The target, a DUF2244 domain-containing protein from unclassified Gammaproteobacteria: MNAAAKHMFYSSKPRVIHMALNIALAPGLLYFLGVWAWPPILPHFIVFAITGLMALHYTRQRWTMPRLVLDETGLHCGNFYPLENIYKAEGTIRSVKLTVLKDGKVKEKIISLGWASAEDCRTIMQLLSERFQREVPKTP

The starting binder: SLFDKLVVIFYEAFKDATKLVERRFEERAEDLSDEEKKIYKIALKQMRDIEDDLKDMVEFQKQRKRFEKIAN

Computed backbone of the complex, before any changes:
């Protein structure tokens, strides 16, 4: 659609790799802690094969799909917020607090940026806070 | 998809495992040495980190269709 106006941000590669390793090796932690009550031979290597495949699939998705997109229609960040519904964005420690209109009411929503690199986190906070600086309507 | 269902199943199983380890630590706390308590606390922190990562995978499934359209 309007690709030239898009701002797209992806999960940091070190964060995705760390998450993938956590998922792939999770059954090892359960085994170490003695909470794995499955038969010893069959479930172990099958479970690790499954978590390994899950980790690979997840890594591929995170490397190919953005986590936050700002375009002409609005902000895509897990939920969708149309541009006309966003009043204000304030950066905090690795997050952004949005003041938005939802269901006819002004609400505050917090968007976590823990998935982003430090550079992208700063860029996102600057981009959103500079873009959205409208006065919030008085509420009853 | 099959992977989406497996992710949910594993996430729920892992949440149950975390609760079991928490209960075990609480029940044994008075009998554990300081070194053993430290080991349990480290393991629980790691389990909560993994649980958060699995939750992120589950929540990503809800958003996948929207972001696939944007990536095109």
């Amino acid at each position: 659609m309007n690709a030239a106006a898009k701002h797209m941000f992806y999960s940091s590669k070190p964060r995705v790799i760390h998450m993938a390793l956590n998922i792939a090796l999770a059954p090892g932690l359960l085994y170490f802690l003695g909470v794995w009550a499955w038969p010893p031979i069959l479930p172990h290597f099958i479970v690790f094969a499954i978590t390994g495949l899950m980790a690979l699939h997840y890594t591929r998705q995170r490397w190919t799909m953005p986590r936050l997109v700002l375009d002409e229609t609005g902000l895509h960040c897990g939920n969708f917020y149309p541009l006309e519904n966003i009043y204000k964005a304030e950066g905090t420690i690795r997050s952004v607090k949005l003041t938005v209109l939802k269901d006819g009411k002004v609400k505050e929503k917090i968007i976590s940026l823990g998935w982003a690199s430090a550079e992208d986190c700063r860029t996102i906070m600057q981009l959103l806070s500079e873009r959205f600086q409208r006065e919030v309507p008085k509420t009853p | 998809s099959l992977f989406d269902k497996l992710v949910v199943i594993f996430y729920e199983a892992f949440k149950d495992a975390t609760k079991l380890v928490e209960r075990r630590f609480e029940e044994r706390a008075e009998d554990l040495s300081d070194e053993e308590k430290k080991i349990y606390k480290i393991a629980l922190k790691q389990m909560r980190d993994i649980e958060d990562d699995l939750k992120d995978m589950v929540e990503f499934q809800k958003q996948r269709k929207r972001f696939e359209k944007i990536a095109n």

The site ran from a largely hydrophobic helical surface (target I23, A26, L30, L33, M54), past a polar patch (N22, Y58, R62), to loops and strands around M65 and H76. The binder laid two helices against it, the second extending from target L33 to H76. All structures and binding outcomes here were computed, not measured.

## Trial 1

I50->V + E68->I ranked level with the starting design, which remained the baseline. The shorter valine still touched target N22 but no longer reached A26, while isoleucine rested on target M65 as glutamate had.

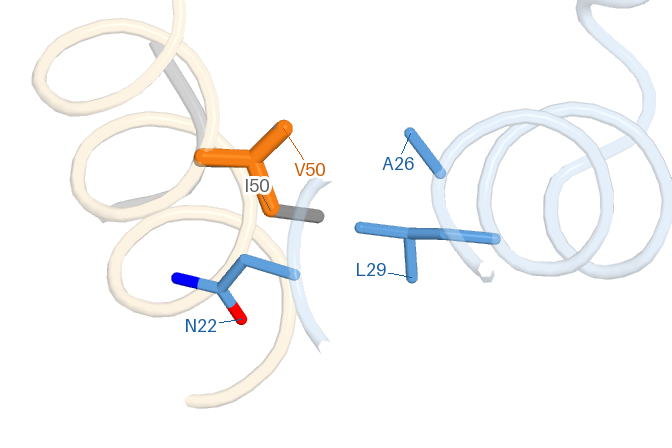
I50->V near target N22, A26 and L29, with the old side chain gray, the new one orange and target residues blue. Each close-up shows one of several predicted models, with close polar atoms joined by dashes; only those that persist from model to model count as bonds in the text.

## Trial 2

Q46->L + Q63->E left predicted binding about the same and was not kept. Leucine could not replace glutamine's hydrogen bond to target N22, while glutamate added a salt bridge to target R62. Loss and gain may have cancelled.

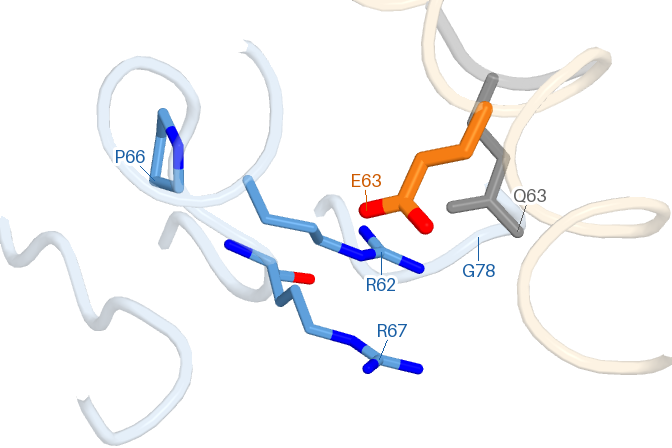
Q63->E near target R62, P66, R67 and G78.

## Trial 3

L54->I + F60->A ranked higher and became the baseline. On the second helix, phenylalanine had lain against target Q61, R62 and M65; alanine sat against target Y58 instead, as did binder D56. Isoleucine only grazed target I23 and A26. Removing the ring may have let the helix settle better, though neither edit was tested alone.

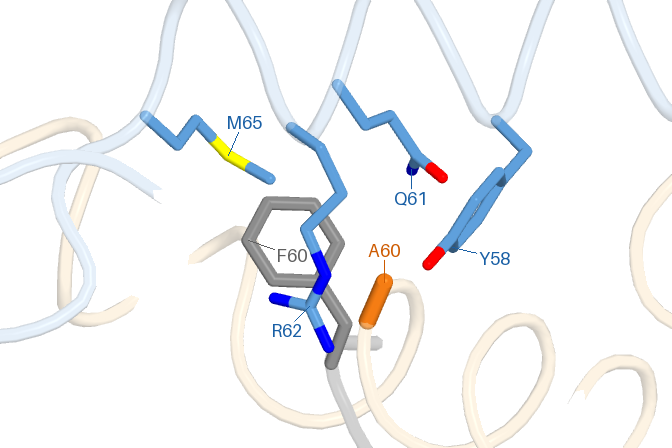
F60->A near target Y58, Q61, R62 and M65.

## Trial 4

L6->Y + R24->V + M57->W was expected to be a much weaker binder. Methionine had fitted among target I23, M54 and Y58. Tryptophan kept those neighbours and added H57 and Q61, but binder F10 lost target P27 and T51, suggesting that the bulk displaced the first helix. Valine gave up a hydrogen bond to the target L33 backbone, and position 6 stayed marginal.

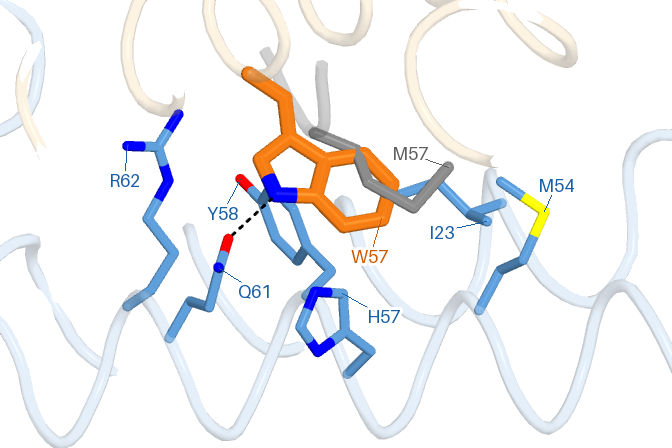
M57->W among target I23, M54, H57, Y58 and Q61.

## Trial 5

A60->F + I70->T ranked far below the baseline. The restored ring returned to target Q61, R62 and M65, and binder D56 no longer rested against Y58. Near the binder's C-terminus, polar threonine lost isoleucine's contact with target V69 and scarcely reached H76. Either edit could have been costly.

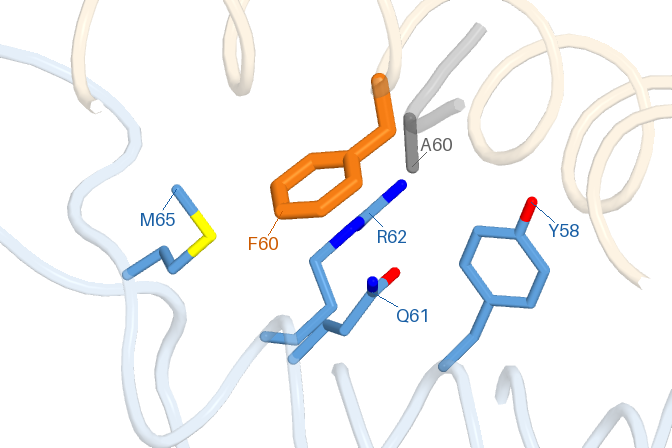
A60->F near target Y58, Q61, R62 and M65.

## Trial 6

M57->S + F67->L was far inferior by the score. The complex could not be modelled reliably, so the new contacts were unknown. Serine was probably too short to fill methionine's place among target I23, M54 and Y58, and leucine may have covered less of the surface around target P66 and H76.

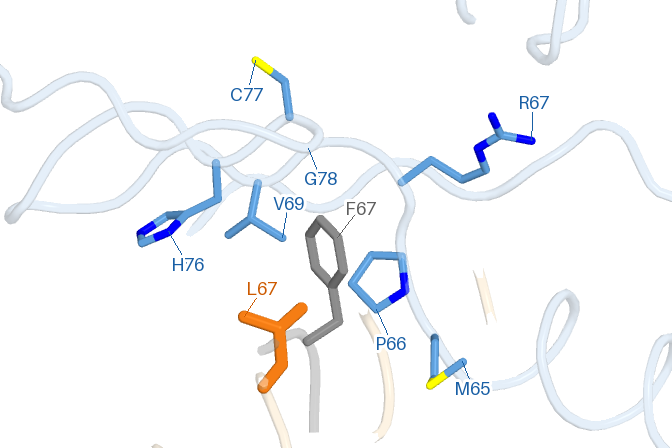
F67->L near target P66, R67, V69 and H76, with the variant laid onto the earlier design's pose.

## Trial 7

With D53->S + I70->L, the design was expected to be a stronger binder, and both edits were carried forward. Serine preserved aspartate's contact with target M19 and hydrogen bond to N22. A helical turn away, binder D49 gained hydrogen bonds to target H18 and N22, perhaps helped by a smaller, uncharged neighbour. Leucine stayed on target H76 but left V69.

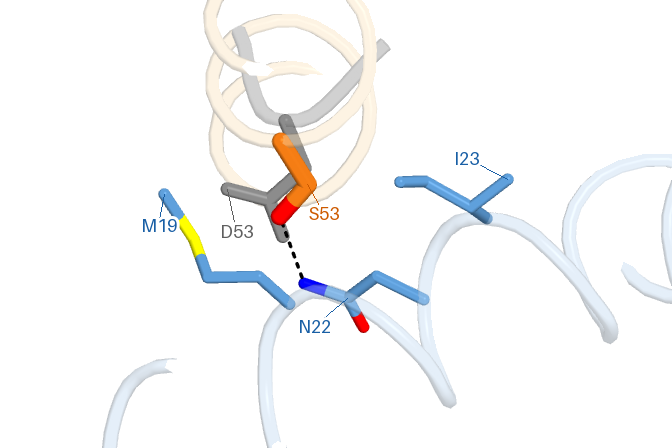
D53->S near target M19, N22 and I23.

## Trial 8

R24->E + R64->G made no real difference to the ranking, so the baseline stood. Glutamate lost arginine's hydrogen bond to the target L33 backbone, which therefore seemed dispensable. Position 64 only brushed the target before and after.

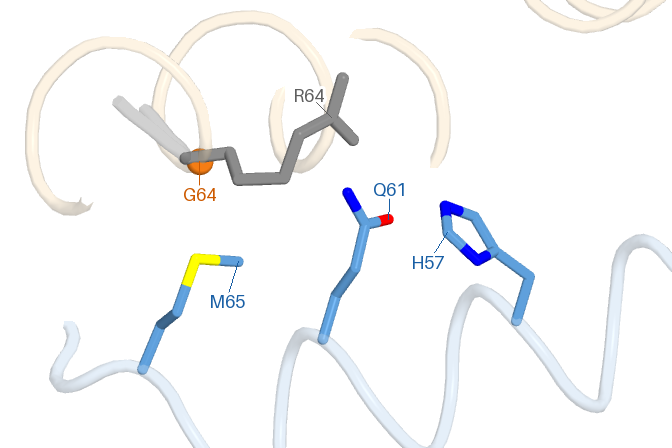
R64->G near target H57, Q61 and M65.

## Trial 9

L6->W + S53->Y + I54->F ranked much lower. Tyrosine spread over target H18, M19, N22 and I23, and phenylalanine pressed on I23 and A26; tryptophan remained peripheral. However, binder D49 lost its hydrogen bonds and binder F10 slid off target A26. The rings probably crowded a closely fitting region.

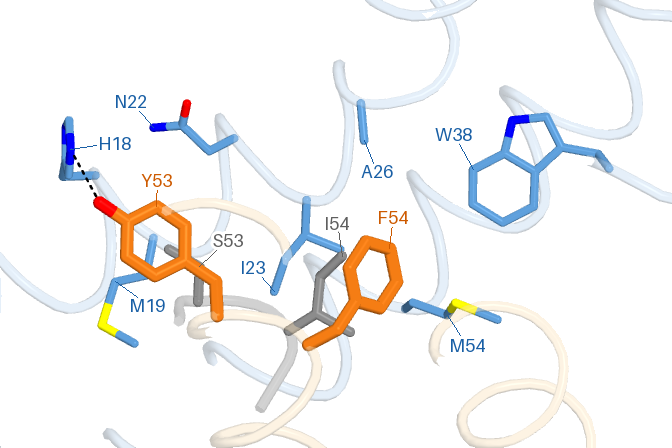
S53->Y + I54->F near target H18, M19, N22, I23 and A26.

## Trial 10

By the score, E59->Q + R66->E was on a par with the baseline, which stayed. Position 59 remained at the fringe of target R62. Glutamate at 66 could not donate arginine's hydrogen bond to the target G78 backbone, with no evident penalty.

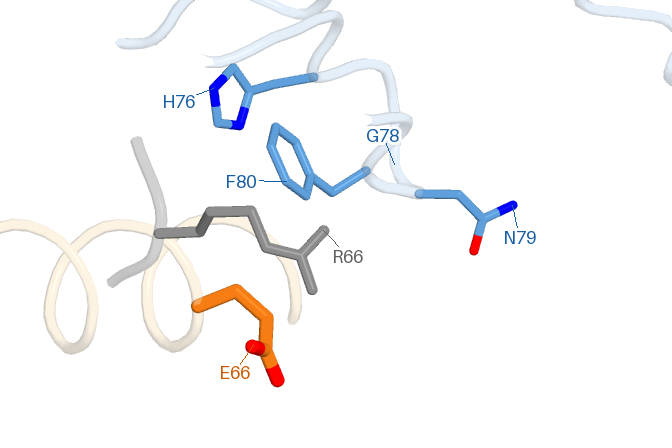
R66->E near target H76, G78 and N79.

## Trial 11

A13->F + S53->L + M57->L was expected to be a far weaker binder. Leucine at 53 gave up the hydrogen bond to target N22. At 57, leucine touched target H57 and Y58 but lost I23 and M54, suggesting that a branched chain could not follow methionine's path. The new phenylalanine merely skimmed target L30.

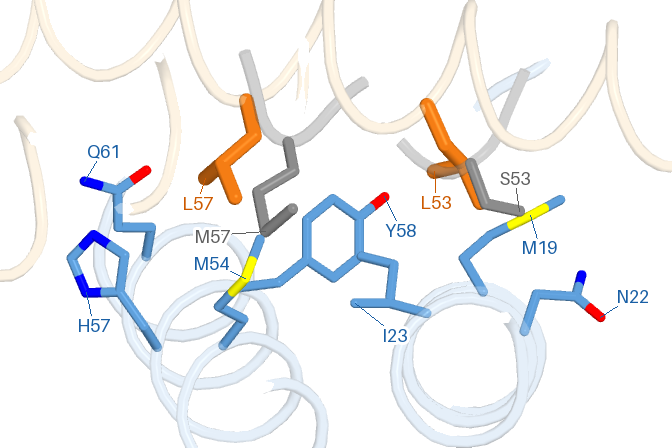
S53->L + M57->L near target N22, I23, M54, H57 and Y58.

## Trial 12

A60->T + A71->Y ranked about the same and was not adopted. Threonine kept target Y58, reached R62 and hydrogen-bonded to Q61, so position 60 apparently had room for a small polar group. Tyrosine made only glancing contact with target M8 and V69.

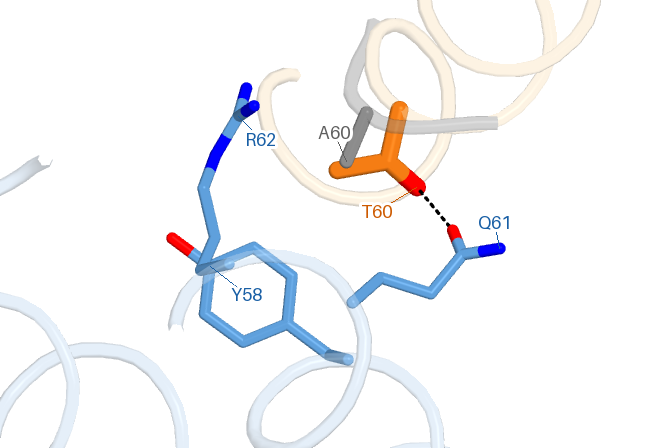
A60->T near target Y58, Q61 and R62.

## Trial 13

Q46->K + R64->A + F67->M was superior by the score and became the baseline. In the preceding baseline, phenylalanine had touched target P66 and V69; methionine lay along M65, P66, R67 and H76, perhaps because a flexible chain followed this irregular surface better. Lysine kept glutamine's contacts with target N22 and L29. Alanine, still peripheral, removed a positive charge facing an arginine-bearing region. The edits' separate contributions were unresolved.

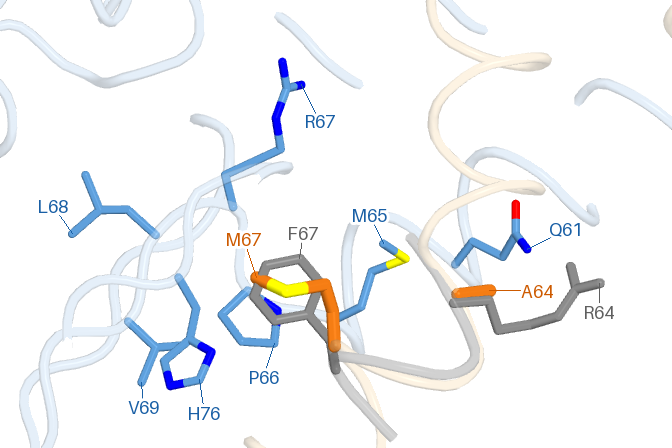
F67->M + R64->A near target Q61, M65, P66, R67 and H76.

## Trial 14

Predicted binding barely moved with Y40->F + M47->L, and the baseline held. Position 40 had no stable contact either way. Leucine retained target L33 and added L29, a conservative exchange on a hydrophobic surface.

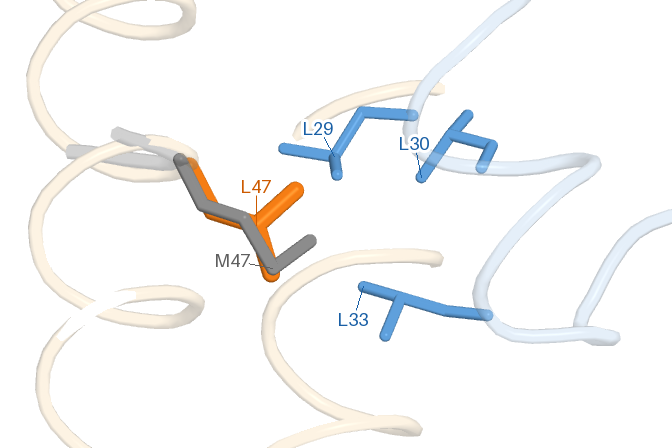
M47->L near target L29, L30 and L33.

## Trial 15

F14->H + V21->I + M47->L ranked alongside the baseline without replacing it. Histidine loosened phenylalanine's contact with target A26 and L30, and leucine moved from target L33 to L29. Isoleucine touched target L33 as well as V35, possibly compensating.

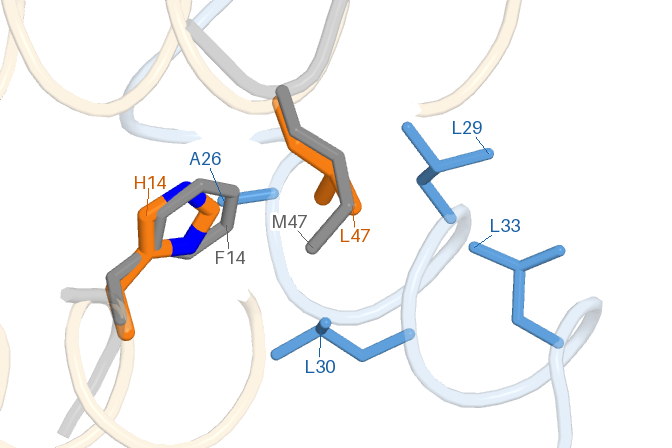
M47->L + F14->H near target A26, L29, L30 and L33.

## Trial 16

R24->P + M67->Q was inferior by the score. Polar glutamine lost target R67 and H76 and only grazed M65 and P66. Proline removed the hydrogen bond to target L33, a loss tolerated in trial 8, but may also have distorted the first helix.

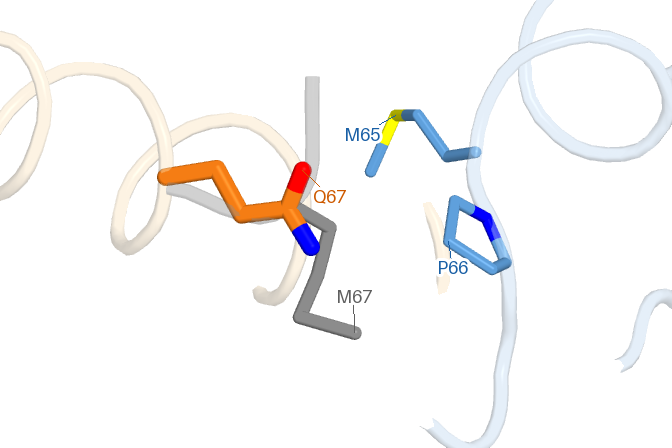
M67->Q near target M65 and P66, with the old binder laid onto the new pose.

## Trial 17

S53->Q + D56->P + A60->Q fell far lower in the ranking. No dependable binding geometry emerged. Aspartate had hydrogen-bonded to target Y58 and formed salt bridges with R62 and R67; proline could do neither and probably disrupted the helix. The glutamines also added bulk facing target N22 and Q61.

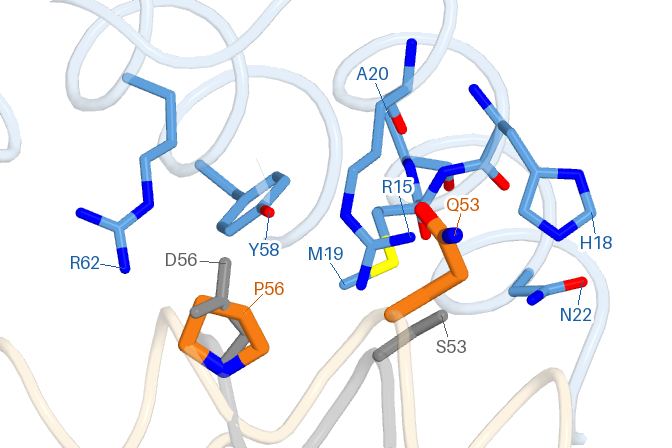
S53->Q + D56->P near target M19, N22, Y58 and R62, with the variant laid onto the earlier design's pose.

## Trial 18

V21->I + F25->I was expected to bind about as well as the baseline, which was retained. Isoleucine at 21 again added target L33 to valine's contact with V35, while binder R24 lost its hydrogen bond. Position 25 stayed outside the interface.

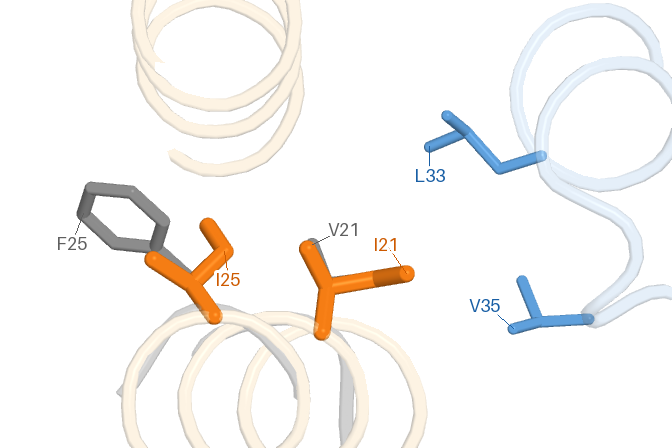
V21->I + F25->I with target L33 and V35.

## Trial 19

E36->Q + Y40->F + M47->L left the ranking essentially unchanged and was not kept. Positions 36 and 40 made no lasting target contact, and leucine again added target L29 to L33 without evident benefit.

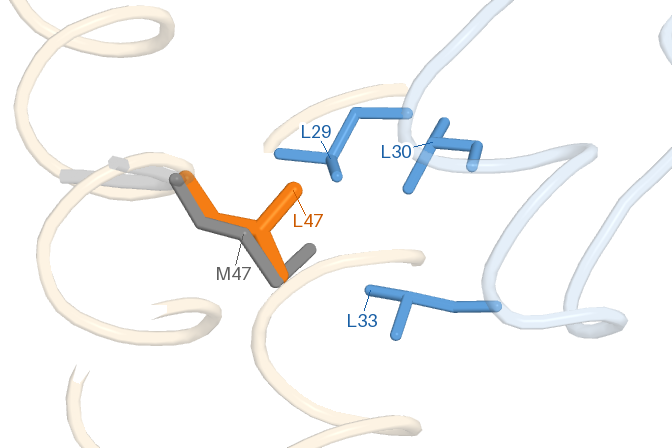
M47->L near target L29, L30 and L33.

## What the predictions favored

The best design came from trial 13. It carried Q46->K + D53->S + L54->I + F60->A + R64->A + F67->M + I70->L, ranked far above the start and had a confidently predicted interface.

Its sequence: SLFDKLVVIFYEAFKDATKLVERRFEERAEDLSDEEKKIYKIALKKMRDIEDSIKDMVEAQKQAKRMEKLAN

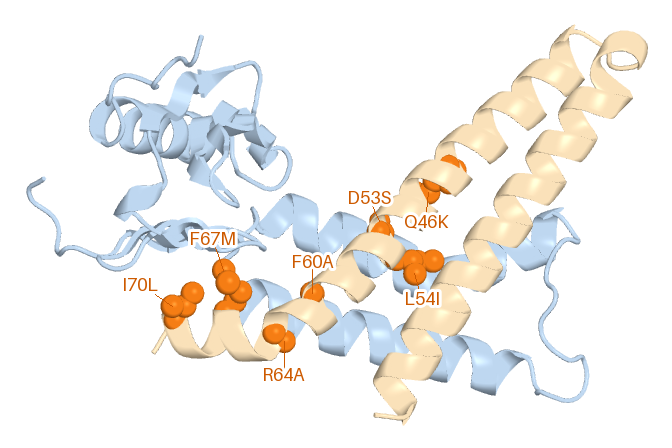
The final complex, with the target pale blue, the binder pale orange and side chains differing from the start as orange spheres.

The predictions favored hydrophobic cover of the target's helices by binder F3, V7, F10 and I50, with flexible M57 among target I23, M54 and Y58. Beside these, they favored a polar group of binder K46, D49 and compact S53 around target N22, and acidic D56 facing target R62 and R67. Position 60 was best kept small, alanine or threonine. Farther along, methionine at 67 suited target M65 through R67, and leucine or isoleucine at 70 suited target H76. Binder positions 21, 25, 36, 40, 47, 59, 64 and 66 tolerated the substitutions tried.

The predictions argued against replacing M57, large side chains at 53, 54 or 60, polar ones at 67 or 70, and proline within the helices, although each warning rested on combined edits. Extra contacts from a bulky residue were no guide to stronger predicted binding when neighbouring residues lost theirs.